The starting design was a 65-residue minibinder against a domain of unknown function (DUF) from Eubacteriales, annotated from an E. rectale gene description. It laid its third strand alongside a target strand, pairing backbone to backbone, while its helix and second strand covered neighbouring surfaces. All structures and binding effects described here were computed, not measured.

Target sequence: MVSEKLEKHICDTIKEWQMKIGYQEEPMKLYYPEESLRGLLDIPEDTDLYEALAWFINEVQARLGVIKCSNNGDRYCLEIPPVGCKYIAEEIKDSAFLKDFLEIITSKKGSLEQIADCFRKYDENFVLEDRTADGLGHVYYFTNTDIDDYMYCVESDDFGITYHRFVREDYEKLLNEGGHHHHE

Starting binder: MSESDIIERAIRILERIIFRLYGDPDEITIEIIKYYDEEGVLLIHIFGKDEDGNILLDLLLVIKN

In silico complex, binder last:
């Protein structure tokens, strides 16, 4: 089992929030389905997840502080203490891509074409998919996942832009469970 | 479309995605943080949270004139 993927995902998530809304002197609560944690820790289905999480918490404590873990049914909450959020704010470098992307998204004249140009700057082989029929908007991602492995969902219309992103597993789940039915 | 209509549409998008990812959670709380940047662009962060305060989905809505 490995600690690097889950630690990276925690840091990426909190860093994005800090880049969007600024550093907050509060704990951050992150939600993880069990299968997501197993994938990020690289453990098989028969490994005790509670023991793996206890190991993970100890492995990252020097950087992220004492993470609190709780389970409520099929959901796991990892609570990152303020000292961990401060570490992320001060020691984790902002992604140059994500900074450029958020600047385009939040600009008055930001467009889907400028977003495409931003992805192309970092990977000429980036992918753009039209998933508006699936309720996911326009989906941008890199083929070279070493650059960034998130799926970026963007809708644009006359009033503005709507943005959110997913880890790849969640995006694939949405496509497999999505259909012609939406709850509207 | 009014600002409130746009926000309501975004909330419906967020709730729909949460349904598809997690099923029908018993209780979803919507938290909204909004502010204007230096260019006058309205930025609205919409969080769908469960009963324990876990963020299930974070959506950024950027309103341009």
């Amino acid at each position: 089992m490995v600690s690097e993927k889950l630690e990276k995902h925690i840091c990426d998530t909190i860093k994005e929030w800090q880049m969007k809304i600024g550093y907050q002197e509060e704990p951050m609560k992150l939600y993880y389905p069990e299968e997501s944690l197993r994938g990020l820790l690289d453990i098989p289905e028969d490994t005790d997840l509670y023991e793996a999480l206890a190991w993970f918490i100890n492995e990252v404590q020097a950087r992220l502080g004492v993470i609190k873990c709780s389970n409520n049914g099929d959901r796991y909450c990892l609570e990152i203490p303020p000292v961990g959020c401060k570490y992320i704010a001060e020691e984790i470098k902002d992604s140059a891509f994500l900074k450029d992307f958020l600047e385009i998204i939040t600009s008055k004249k930001g467009s889907l074409e400028q977003i495409a140009d931003c992805f192309r700057k970092y990977d000429e082989n980036f992918v753009l998919e039209d998933r508006t029929a699936d309720g996911l908007g326009h989906v941008y991602y890199f083929t070279n996942t070493d650059i960034d492995d998130y799926m970026y969902c963007v809708e644009s219309d006359d009033f503005g832009i709507t943005y959110h992103r997913f880890v790849r597993e969640d995006y694939e789940k949405l496509l497999n469970e999505g259909g012609h039915h939406h709850h509207e | 479309m009014s600002e409130s209509d746009i926000i309501e549409r975004a909330i419906r998008i967020l709730e729909r995605i949460i349904f598809r990812l997690y099923g029908d959670p018993d209780e979803i709380t919507i938290e909204i943080i909004k502010y204007y940047d230096e260019e006058g662009v309205l930025l609205i962060h919409i969080f769908g949270k469960d009963e324990d305060g876990n963020i299930l989905l974070d959506l950024l809505l950027v309103i341009k004139n």

The pairing joined binder L60, V62 and K64 to target Y163, I161 and F159, respectively. On the binder's helix, I17 and L21 rested against target F166 and L174, and R9 formed a salt bridge with target D157. Each step below made swaps in the parent sequence, meaning the best binder up to that point, and was judged against it.

The predicted verdict on D58W was essentially unchanged binding. This third-strand aspartate had formed a salt bridge with target K20 and a hydrogen bond with target W17, but sat near the like charge of target E16. Tryptophan instead leaned against W17 and K20, while binder I55 lost touch with W17. Gains and losses may have cancelled, and the parent sequence stayed.

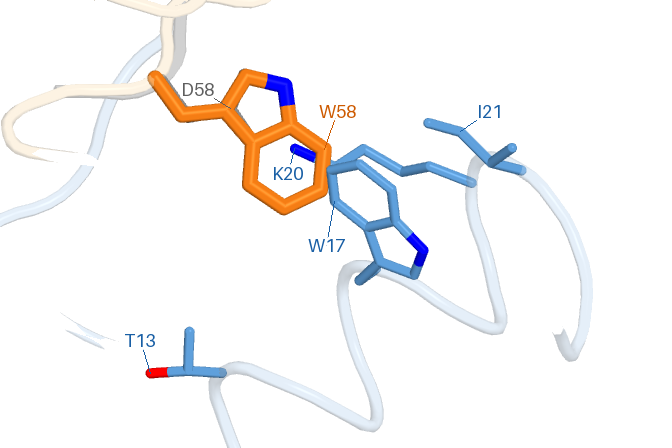
D58W, with the old side chain in gray, the new one in orange, and target residues including W17 and K20 in blue. In every panel, a dashed line is a polar contact in that particular model; some don't hold up in repeat predictions, and the text doesn't count them.

Adding L59F to the binder should make binding much tighter, the prediction said. Leucine on the third strand had touched target T162, and phenylalanine reached H164 as well. Binder L61 also settled against T162, although binder D52 lost a hydrogen bond to target N72. A broad, flat ring plausibly covered this face of the target strand more fully. The variant became the parent sequence.

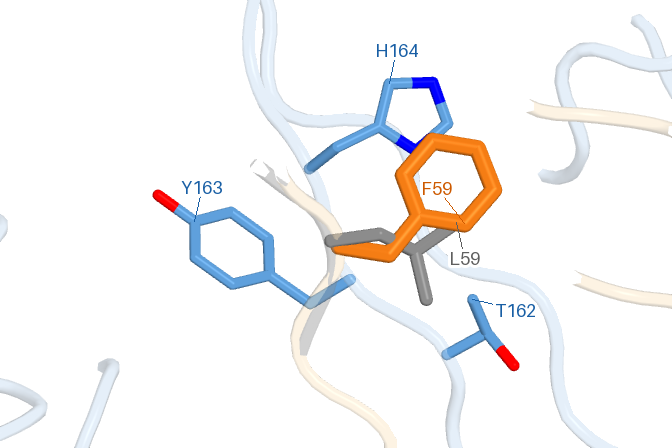
L59F beside target T162, Y163 and H164.

Should L61Y be adopted, the target was expected to be held far more weakly. Leucine had rested on target T162, two positions along the strand from binder F59. With tyrosine, the complex could not be modelled reliably, so crowding by the larger, more polar side chain is only a guess. Leucine stayed.

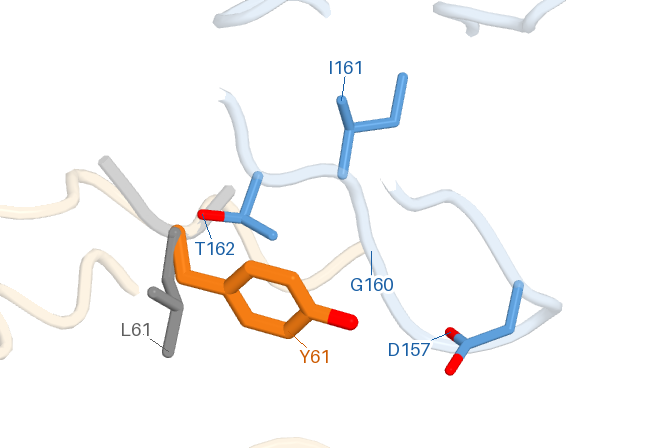
L61Y near target D157, G160, I161 and T162.

According to the prediction, F47L with L60F made the binder far worse at holding the target. F47, on the second strand, had contacted target W17, and L60 had met target Y163 through both backbone and side chain. No dependable arrangement emerged, and this step could not assign blame to either swap. Both were dropped.

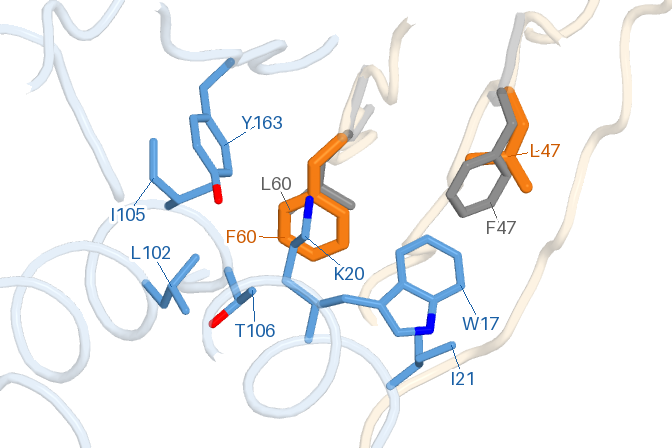
F47L and L60F among target residues including W17, I21, I105 and Y163.

Binding was modelled for H45Y with L56V, which hurt it severely. The second-strand histidine had lain against target K20 and I21, and the third-strand leucine against target Y31. One side chain grew and the other shortened, but the placement of the binder became too uncertain to show which mattered. Neither was kept.

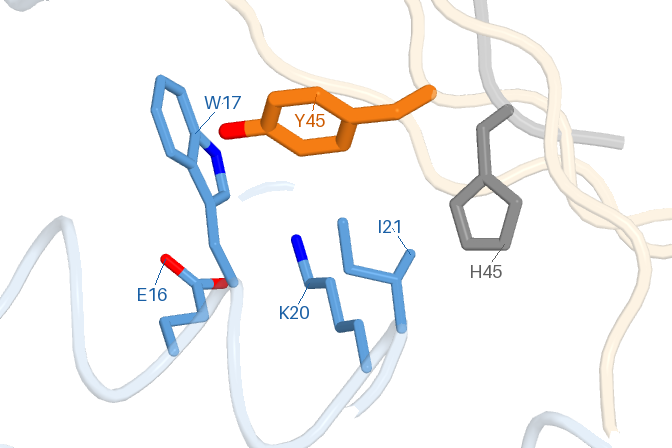
H45Y near target E16, W17, K20 and I21.

The F59Y variant probably bound far worse, by the calculation, and was discarded. Phenylalanine had covered target T162 and H164, whereas tyrosine gave no trustworthy complex. The two differ by just a hydroxyl, which suggests that the ring's tip lacked either room or a polar partner. Burying a hydroxyl without a hydrogen bond is generally costly.

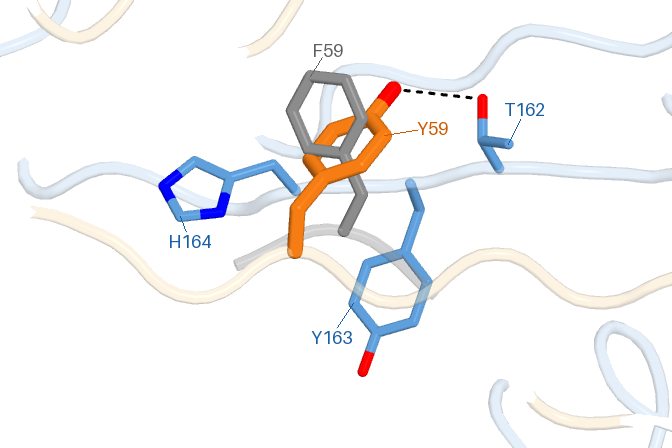
F59Y beside target T162, Y163 and H164.

The computed verdict on Y22F was greatly reduced binding. Tyrosine on the binder's helix had touched target Y31 and P33, and phenylalanine retained only Y31. Binder R20 gained a hydrogen bond to the backbone of target D134, and binder D50 a salt bridge with target R75, without rescuing the result. The hydroxyl may have helped seat the ring, though the contacts hardly explain so large a drop. Tyrosine was retained.

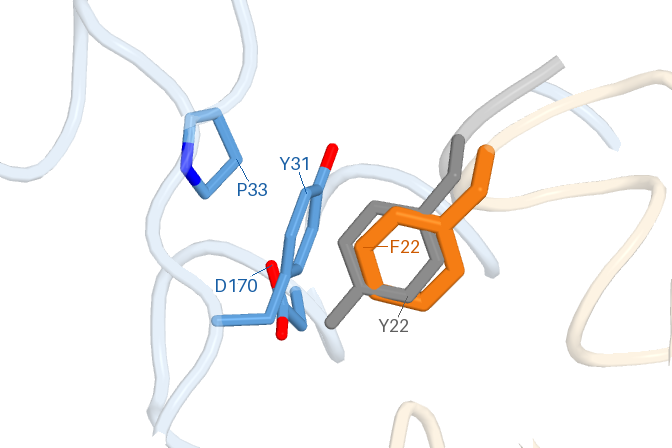
Y22F with target Y31, P33 and D170.

Adding F47L and L57D together was predicted to make binding much weaker. F47 had touched target W17, and L57 on the third strand had touched target F166. Aspartate is a poor partner for an aromatic face, but no credible complex was available to confirm that explanation, and F47L could also have contributed. The pair was rejected.

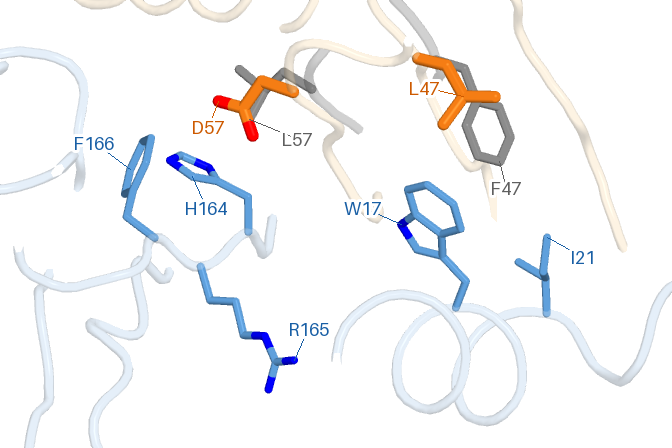
F47L and L57D near target residues including W17, I21 and F166.

With L60W adopted, the modelled hold on the target was far weaker. Leucine had sat within the strand pairing, against target Y163, and tryptophan left the binder without a convincing placement. Its double ring may have been too bulky to let the backbones meet. The parent sequence was unchanged.

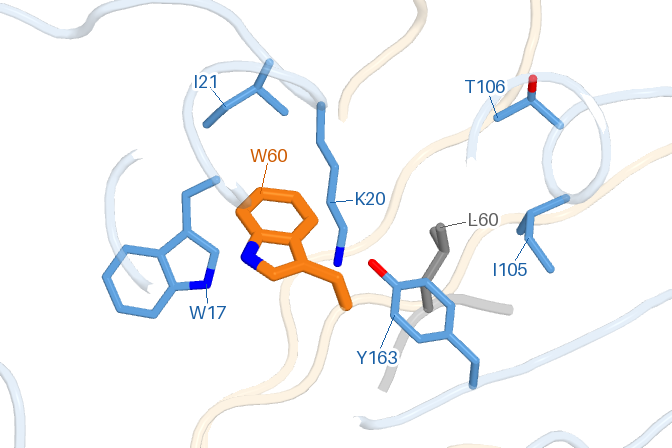
L60W among target residues including K20, I105, T106 and Y163.

According to the prediction, I13K made the binder better at holding the target. Isoleucine on the helix had only grazed target G135, while lysine formed a salt bridge with target E155. A long, positively charged side chain apparently reached an acidic partner that the short hydrophobic one could not use. This swap joined L59F in the parent sequence.

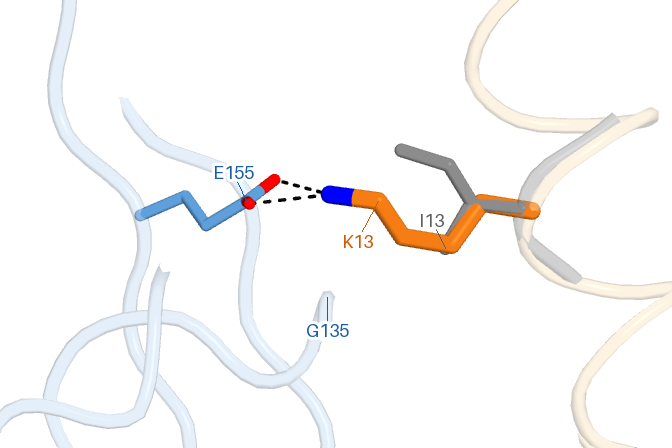
I13K with target G135 and E155.

Binding was computed for E39D, which neither helped nor hurt appreciably. This loop residue hydrogen-bonded to target K108 through its backbone both before and after, which may be why shortening the side chain mattered little. Binder K13 also drew closer against target E155. The swap was not carried forward.

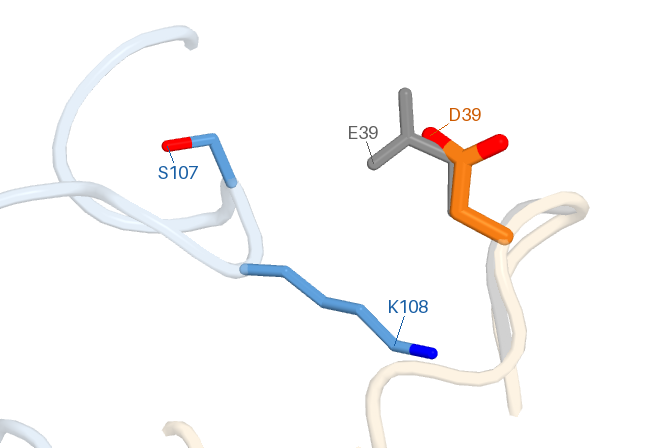
E39D beside target S107 and K108.

The D58E variant was expected to bind about as well as the parent sequence. Glutamate preserved the salt bridge that aspartate made with target K20, a flexible partner that could presumably accommodate either length. Aspartate remained.

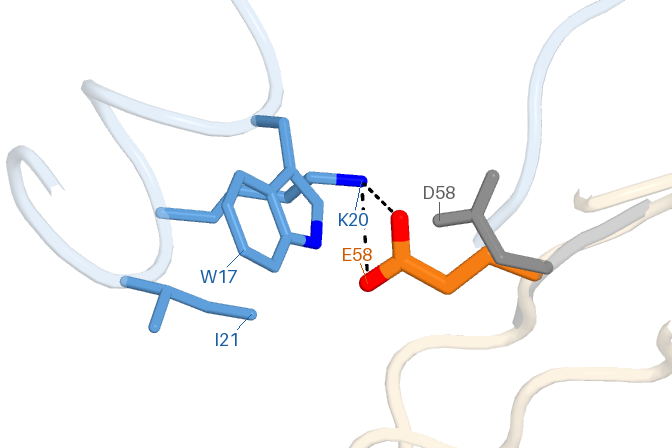
D58E near target W17, K20 and I21.

The predicted verdict on L60F alone was little change in binding. Phenylalanine kept leucine's backbone pairing and side-chain contact with target Y163, and added contacts with target K20, I105 and T106. Binder H45 gained a hydrogen bond to K20, but binder D58 came near the like charge of target E16. More contact thus brought no net gain, and leucine stayed. The result hinted that the earlier paired loss involved F47L, although the parent sequence had changed since then.

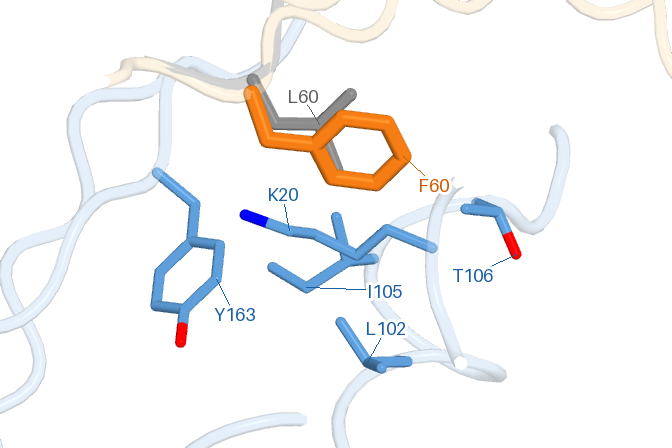
L60F among target K20, L102, I105, T106 and Y163.

Adding F59W should weaken binding, according to the model, and it was not kept. Tryptophan touched target T162 and H164 just as phenylalanine had, so the contacts do not explain the loss. Taken with leucine and tyrosine, it suggested a site suited to the size and nonpolar character of a plain phenyl ring.

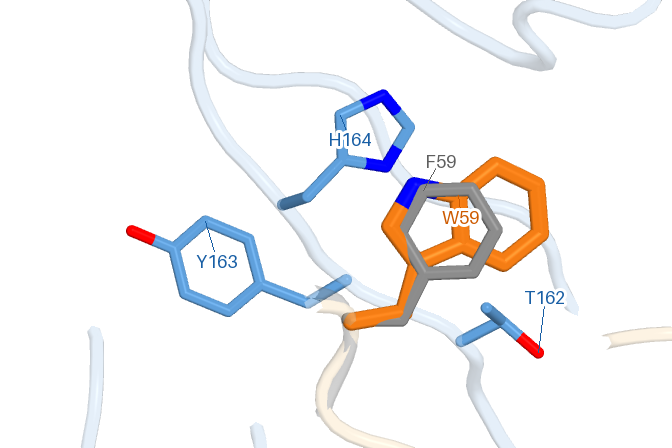
F59W beside target T162, Y163 and H164.

Were L56Y adopted, the target would be held far more weakly, by prediction. Tyrosine still met target Y31, as leucine had, but binder Y22 lost its contact with target P33. New contacts from binder K13 to the backbone of target G135 and from binder D58 to target W17 did not compensate. Since Y22F had also lost P33, the larger residue may have disturbed a sensitive fit around Y31. Leucine was retained.

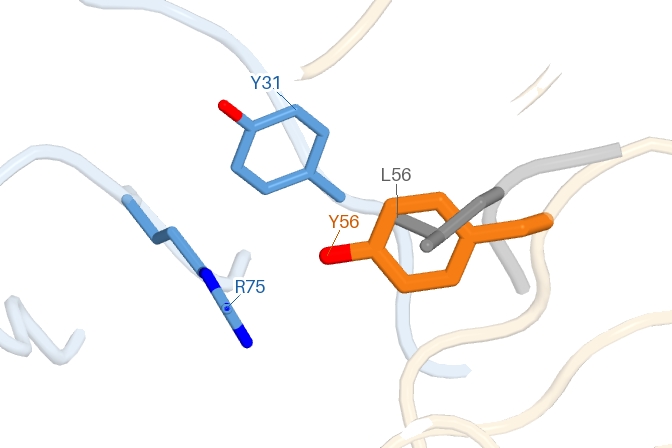
L56Y with target Y31 and R75.

In the prediction, V41E with L57I made the binder far worse at holding the target. Valine on the second strand had lain against target K108, and leucine against target F166. Glutamate might seem a natural partner for lysine, and isoleucine a mild change, yet no reliable complex resulted. Their effects could not be separated, and both were dropped.

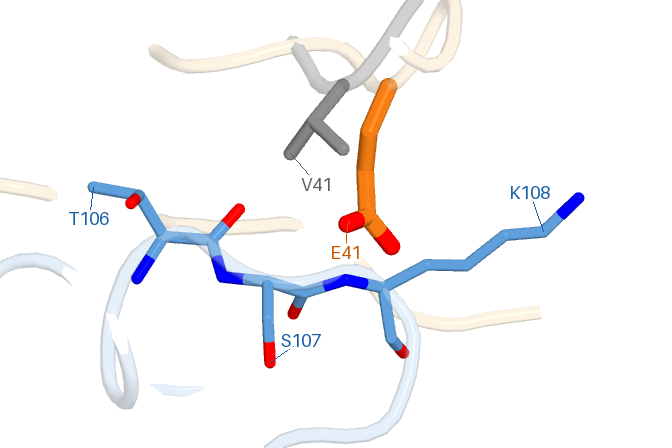
V41E near target T106, S107 and K108.

Binding was modelled for I17H with F47I, which helped it. On the helix, histidine kept isoleucine's contact with target F166 but lost that with target L174. At binder position 47, phenylalanine had by now been only brushing target I21, and isoleucine sat against target W17. Binder I55 gained a backbone hydrogen bond with target K29, and binder D58 contacted W17. The binder may have seated more closely there, but neither swap can be credited alone. Both entered the parent sequence.

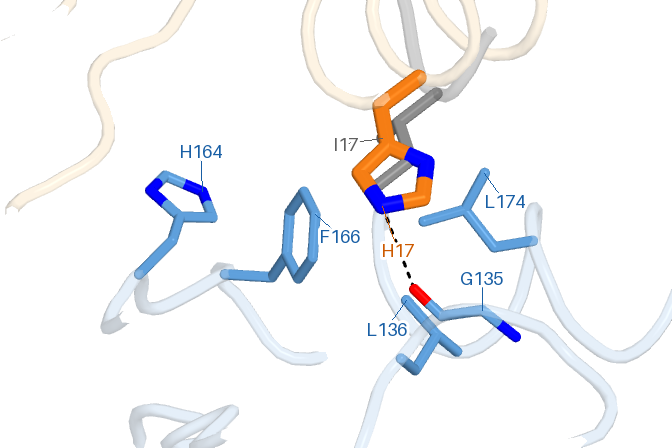
I17H among target residues including H164, F166 and L174.

The R16S variant was predicted to bind about equally well. Neither arginine nor serine at this helix position made a lasting contact with the target, which fits the indifference, although binder H17 picked up contact with target L174. Arginine stayed.

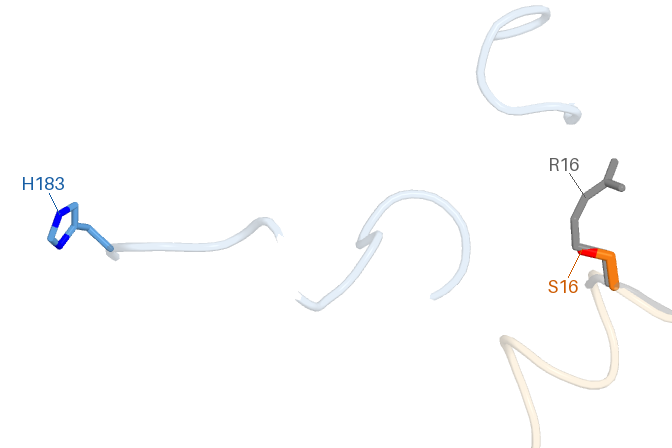
R16S with target H183.

The best design overall carried I13K, I17H, F47I and L59F. Its interface was modelled with confidence, and its predicted binding was far better than that of the start.

Final binder: MSESDIIERAIRKLERHIFRLYGDPDEITIEIIKYYDEEGVLLIHIIGKDEDGNILLDFLLVIKN

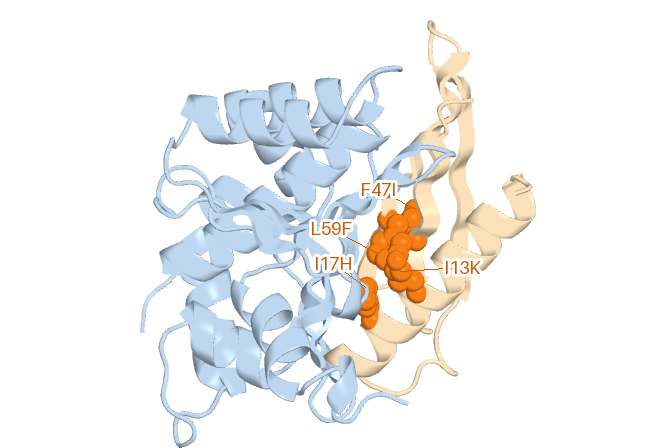
The whole final complex, with the target in pale blue, the binder in pale orange and the side chains that differ from the start as orange spheres.

For this target, the predictions favored a binder strand paired with target F159, I161 and Y163 through positions 64, 62 and 60. The clearest gain came from phenylalanine at binder 59, over target T162 and H164, followed by lysine at 13, facing target E155. Histidine at 17, by target F166, and isoleucine at 47, by target W17, were favored as a pair. Tyrosine at 22 and leucine at 56 suited the patch around target Y31, while leucine suited 61 and either leucine or phenylalanine suited 60. Binder positions 16, 39 and 58 tolerated the alternatives tried.

The predictions argued against tyrosine or tryptophan at binder 59, tryptophan at 60, tyrosine at 56 or 61, and removing the hydroxyl at 22. They also suggested caution with V41, H45 and L57, though these were changed only in pairs. Along the paired strand, they favored well-fitted nonpolar side chains over simply larger ones.